# Nanobody design against a bacterial ferritin/DPS domain-containing protein

Target sequence: MGGVAVGDPRHAAQITGVPRPPGGVEDALAMVSRLLEAHETILAEARDAATRTTQLGDGGTHDLLSQLIRTGEDQVRFLAEQLVVTLRTGA

Starting nanobody, numbered sequentially along the chain: QVQLQESGGGLVQPGGSLRLSCAASGSFRRILITGWYRQTPGNQRELVATITPLGVTDYADSLKGRFTISRENAENTVYLQMNSLKPEDTAIYYCKYLIETRSGRFYDYWGQGTQVTVSS

In silico complex, binder last:
Amino acid sequence: MGGVAVGDPRHAAQITGVPRPPGGVEDALAMVSRLLEAHETILAEARDAATRTTQLGDGGTHDLLSQLIRTGEDQVRFLAEQLVVTLRTGA
Amino acid sequence: QVQLQESGGGLVQPGGSLRLSCAASGSFRRILITGWYRQTPGNQRELVATITPLGVTDYADSLKGRFTISRENAENTVYLQMNSLKPEDTAIYYCKYLIETRSGRFYDYWGQGTQVTVSS
């Protein structure tokens, strides 16, 4: 018998969910959430701009935007990995 | 405020495939990460795969190549495609959403669990 029923109150939490541990983990989650939000905005704008520079034939600007996009995507991967590590260690 | 709807489990022969889905509905500020976990009796729930809203994925090492997590952005739905299933994949599979509420609190929302049985 696994501990699923006690640690998984989905029907009882259908409205509210299972709270995360308080303190430093929640502060780290808030920081990561704000950083992800900022990265999503920047990446959306950079991808749109990269499309426009391709249409205009501006290869130099397109190359710079492509590098920004790659860097931003790497940073998003790093942040996502921190969420997984934080969740595993906070368990 | 958040509800999860899981589907897609069942009985399958070794070598077969199943696709699990988990849709989230309700009110929240943002989804931080979504994942699939699995559990067998007497054991701790283990991570299968995670995905972020931007599509960054992570997998348990032993499952890489056979399982694929994906998401449908417009519907807040995550999928787990399970190929080349083996009897040891038999477990209850749970989706989990880590969600930031509008008040700035963070909650894990777990699905009800979906039985996957791979006959030996």

All structures and shifts in binding described here are computational predictions, unconfirmed by measurement.

## Mutant 1

What does Y109D in the nanobody's CDR3 do?

Predicted binding is about the same, so the starting design remains the incumbent. Y109 rests against target T16 and G17, whereas aspartate finds no lasting partner. The pose shifts and several contacts with target R20 disappear, suggesting that this target loop contributes little.

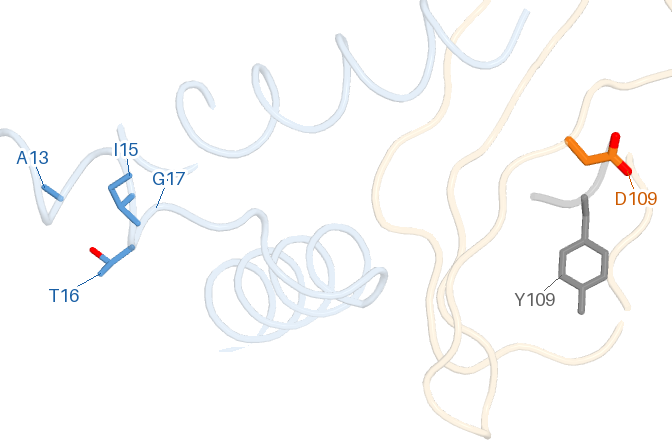
Y109D near target I15, T16 and G17, with the old side chain gray, the new one orange and target residues blue. These views use one predicted model apiece and draw its polar contacts as dashes; the text counts only contacts that most of the models share.

## Mutant 2

How do D58E in CDR2 and D108Q in CDR3 fare together?

The pair is predicted to bind more tightly and becomes the incumbent. D58 only grazes target V84, while the longer glutamate forms a salt bridge with target R77. Position 108 trades its backbone hydrogen bond to target V18 and salt bridge to R20 for contact with L87.

In the shifted pose, binder L54 makes a backbone hydrogen bond to target R47, and binder V56 reaches target E73. Closer engagement of the helices may explain the gain, but neither change can be credited alone.

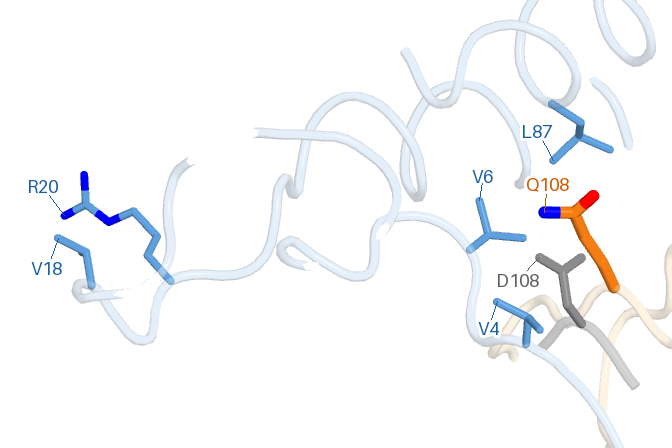
D108Q with target V18, R20 and L87.

## Mutant 3

What follows from P53N in CDR2?

The score is essentially level, and the incumbent stays. Proline brushes target E40, while asparagine has no steady partner. As the pose moves, binder I33 exchanges target A80 for V84 and L87, and binder L54 leaves target L43. Gains and losses may cancel.

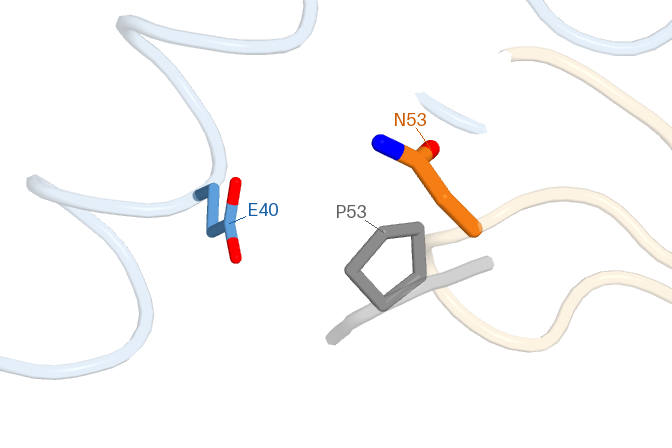
P53N beside target E40.

## Mutant 4

How does Y107I in CDR3 compare?

Predicted binding hardly moves, and the change is not kept. Neither side chain holds a contact with the target in this pose, which probably explains the tolerance.

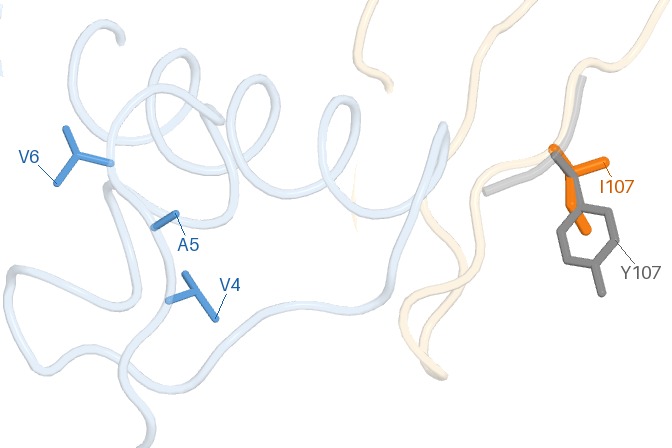
Y107I near target V4, A5 and V6.

## Mutant 5

What happens with L32G in CDR1 plus Q108H in CDR3?

The result is a large predicted loss, and both are discarded. In the incumbent, L32 lies against target S33 and L83, and Q108 against target L87. The mutant cannot be placed reliably. Glycine removes a hydrophobic side chain and loosens the backbone, a plausible cause, but histidine may also contribute.

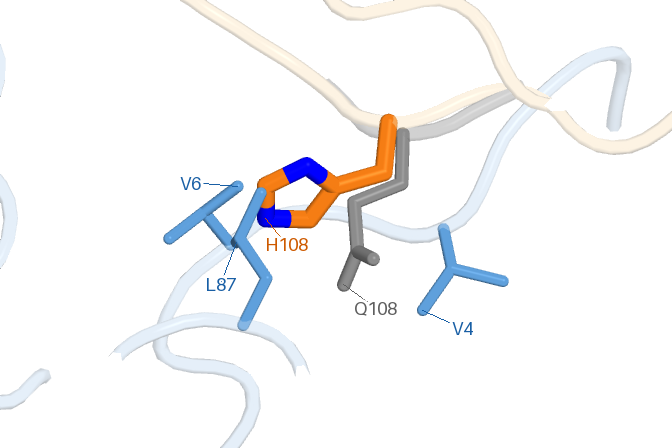
Q108H laid onto the earlier pose, near target V4, V6 and L87.

## Mutant 6

What is the effect of I33L in CDR1?

Predicted binding is stronger, making this the incumbent. Isoleucine contacts target A80 and L83; leucine keeps L83, with A80 appearing only in later models. No added contact explains the gain, though branching farther from the backbone may fit this hydrophobic patch better.

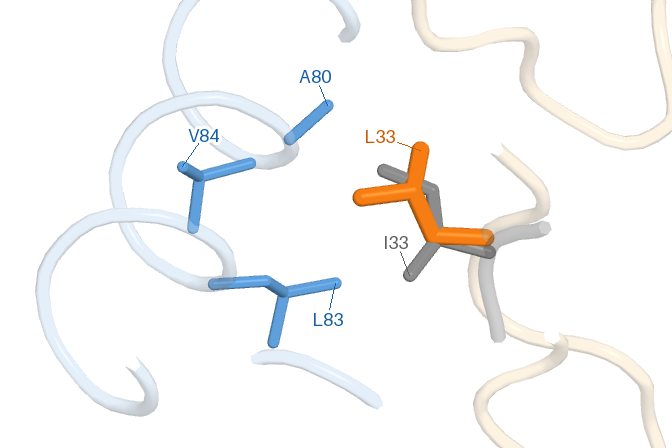
I33L with target A80, L83 and V84.

## Mutant 7

How does CDR2 respond to P53F with L54R?

This mutant is far inferior by the score and is dropped. In the incumbent, P53 touches target E40, while L54 nestles against target E40 and L43 and hydrogen-bonds through its backbone to R47. The mutant's placement is uncertain. Replacing a rigid proline with a bulky ring, or a leucine with a charge, could each disturb the loop.

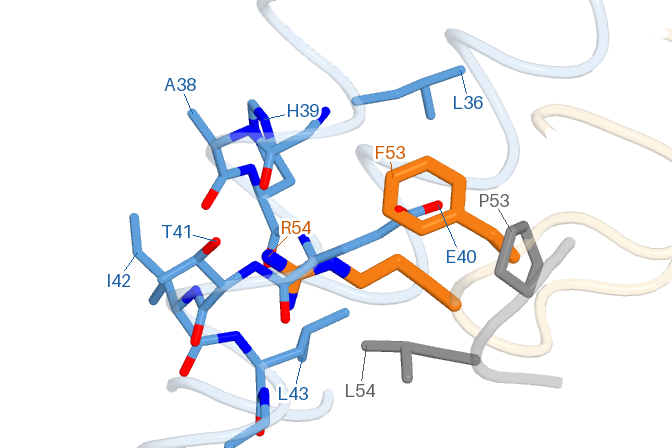
L54R and P53F laid onto the earlier pose, near target E40, L43 and A44.

## Mutant 8

What does Q108K in CDR3 bring?

It is predicted to bind much more weakly, so glutamine stays. Lysine retains the contact with target L87, adds V6 and A91, and makes a backbone hydrogen bond to V4. These additions do not explain the loss, although a positive charge among nonpolar residues may be costly.

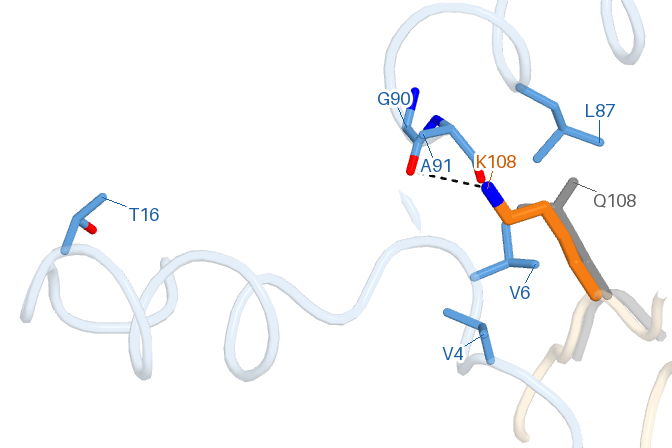
Q108K with target V4, V6, L87 and A91.

## Mutant 9

Where does the CDR2 charge reversal E58R lead?

Predicted binding is far weaker, and E58 is retained. The salt bridge to target R77 gives way to one with target E81, the pose shifts, and binder F106 loses target E26. Salt bridges are apparently not interchangeable here, perhaps because arginine is repelled by R77.

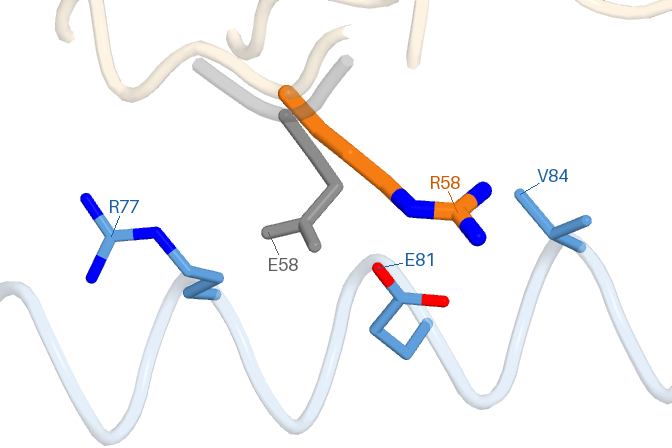
E58R with target R77, E81 and V84.

## Mutant 10

What comes of T50V in CDR2?

The mutant is inferior by the score, leaving the incumbent in place. Threonine only skims target V84, while valine sits against it. That closer contact does not account for the loss; the missing hydroxyl might matter within the nanobody.

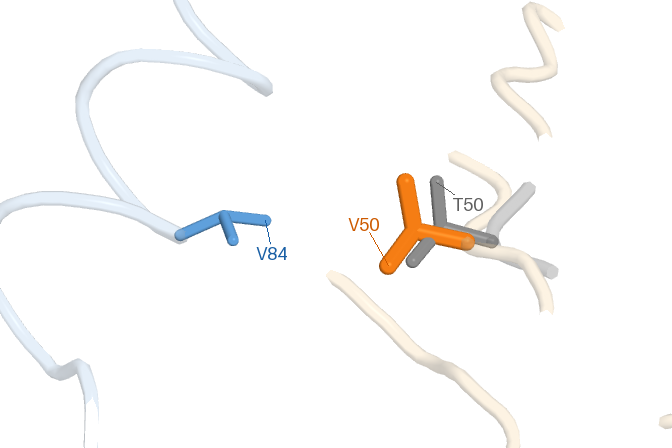
T50V beside target V84.

## Mutant 11

And T52V, also in CDR2?

This change gives a predicted loss and is set aside. Threonine rests on target V76, but valine only brushes V76 and A80. Binder L54 picks up target V76, while binder T57 loses its backbone hydrogen bond to target R77. The hydroxyl may help shape the loop.

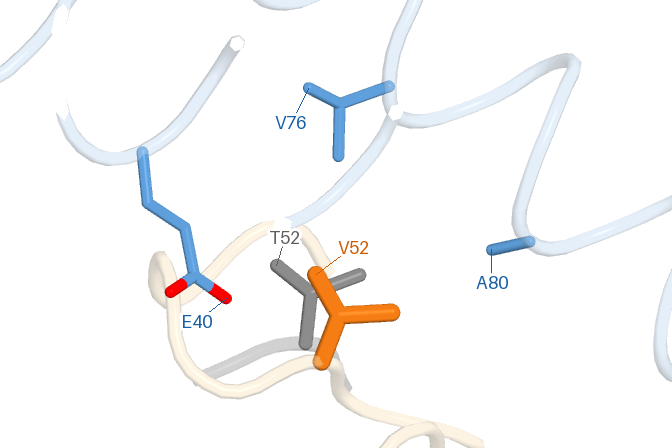
T52V with target E40, V76 and A80.

## Mutant 12

How does R29S in CDR1 perform?

It is predicted to bind more tightly and takes over as the incumbent. Arginine forms a salt bridge with target E37 but also sits near the like charge of target R34. Serine has no persistent contact. Binder R30 gains a hydrogen bond to the backbone of target S33, though binder F106 loses target E26. Relieving repulsion plausibly outweighs the lost bridge.

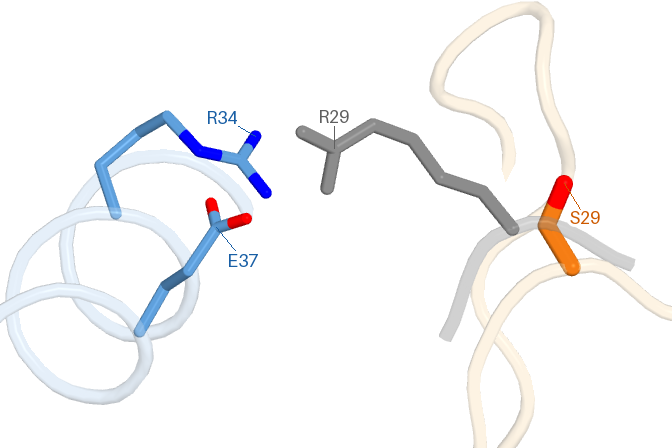
R29S near target R34 and E37.

## Mutant 13

What results from combining L32F in CDR1 with E58S in CDR2?

Predicted binding is much weaker, so neither is kept. No dependable pose emerges. Phenylalanine may crowd the space that leucine fills beside target S33 and L83, and serine cannot reproduce the salt bridge to target R77. Either or both could be responsible.

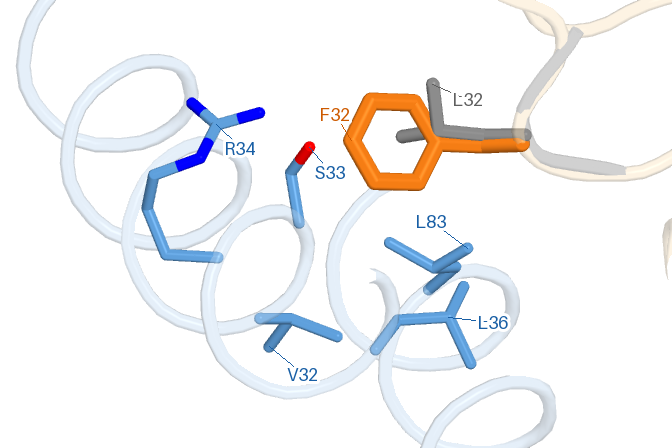
L32F laid onto the earlier pose, near target S33, L36 and L83.

## Mutant 14

What does L33V in CDR1 do?

A large predicted loss follows, and leucine stays. L33 contacts target A80 and L83, whereas valine merely grazes A80. The pose shifts, and binder Q108 loses target L87. With leucine also ahead of isoleucine, this patch seems to favor reach without branching next to the backbone.

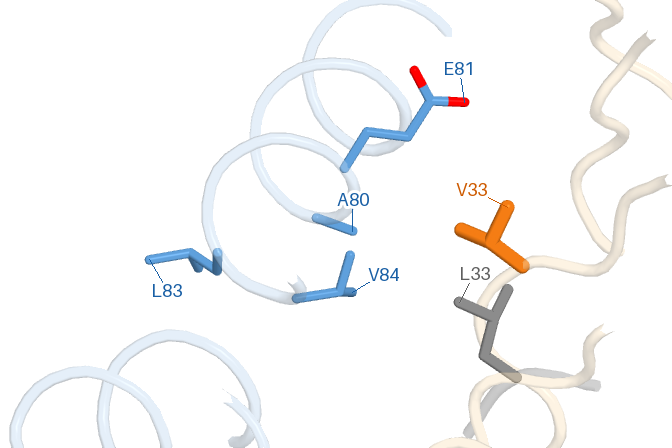
L33V with target A80, L83 and V84.

## Mutant 15

How does R30E in CDR1 turn out?

It is far inferior by the score and is discarded, with no trustworthy pose. R30 hydrogen-bonds to target S33, lies along E37 and forms a salt bridge with E40, apparently outweighing its closeness to target R34. Glutamate would instead put a negative charge beside those acidic residues.

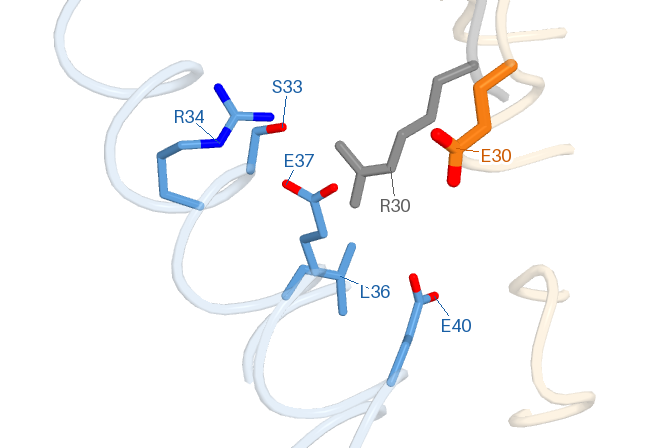
R30E laid onto the earlier pose, near target S33, R34, E37 and E40.

## Mutant 16

What is the effect of F106L in CDR3?

The mutant is predicted to bind far more weakly, so the incumbent stands. F106 covers target L29, A30 and S33, while the leucine version cannot be positioned with confidence. This stretch of helix probably needs the broad ring rather than just a hydrophobic side chain.

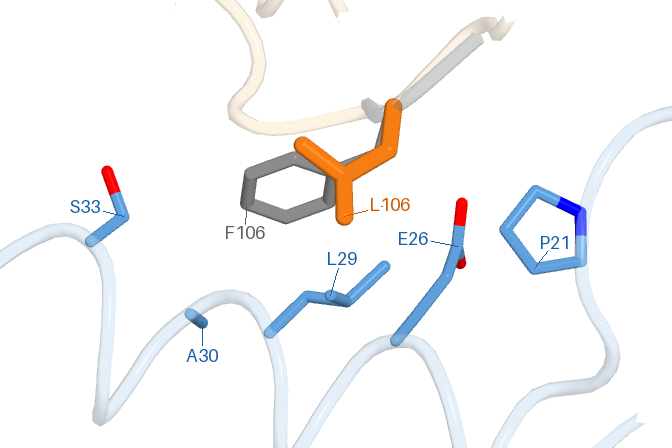
F106L laid onto the earlier pose, near target L29, A30 and S33.

## What the predictions favor

The best design is mutant 12, carrying R29S, I33L, D58E and D108Q. It is far superior to the start by the score, and its interface is modelled with confidence.

Final sequence: QVQLQESGGGLVQPGGSLRLSCAASGSFSRILLTGWYRQTPGNQRELVATITPLGVTEYADSLKGRFTISRENAENTVYLQMNSLKPEDTAIYYCKYLIETRSGRFYQYWGQGTQVTVSS

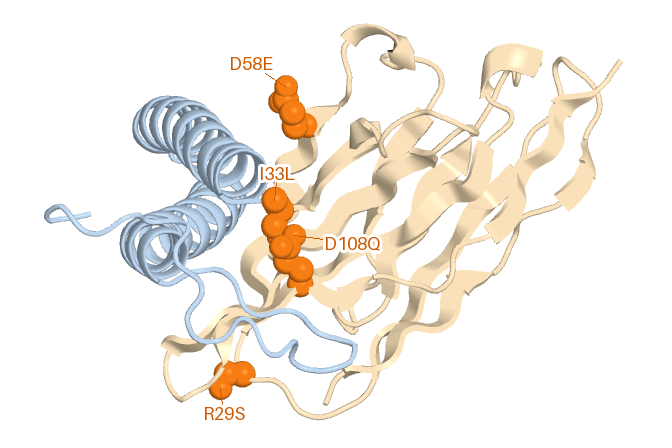
The final complex, with the target pale blue, the binder pale orange and side chains that differ from the start as orange spheres.

The predictions favor well-fitted nonpolar side chains on the target's helices: an aromatic ring at binder 106 over target L29 and A30, and leucine at binder 33 against target A80 and L83. Binder L32, beside target L83, and L54, beside target L43, also look worth keeping, though both were changed only in pairs.

Charges are favored where they meet their opposites: arginine at binder 30 for target E40, and glutamate at binder 58 for target R77. Binder E100 and R105 pair with target R34 and E26, but were never varied. A small neutral residue suits binder 29, threonine suits 50 and 52, and glutamine is compatible with 108. Positions 53, 107 and 109 each tolerate the single change tried.

The predictions argue against reversing the charge at binder 30 or 58, shrinking 33 or 106, and placing arginine at 29, valine at 50 or 52, or lysine at 108, even where the new side chain adds contacts.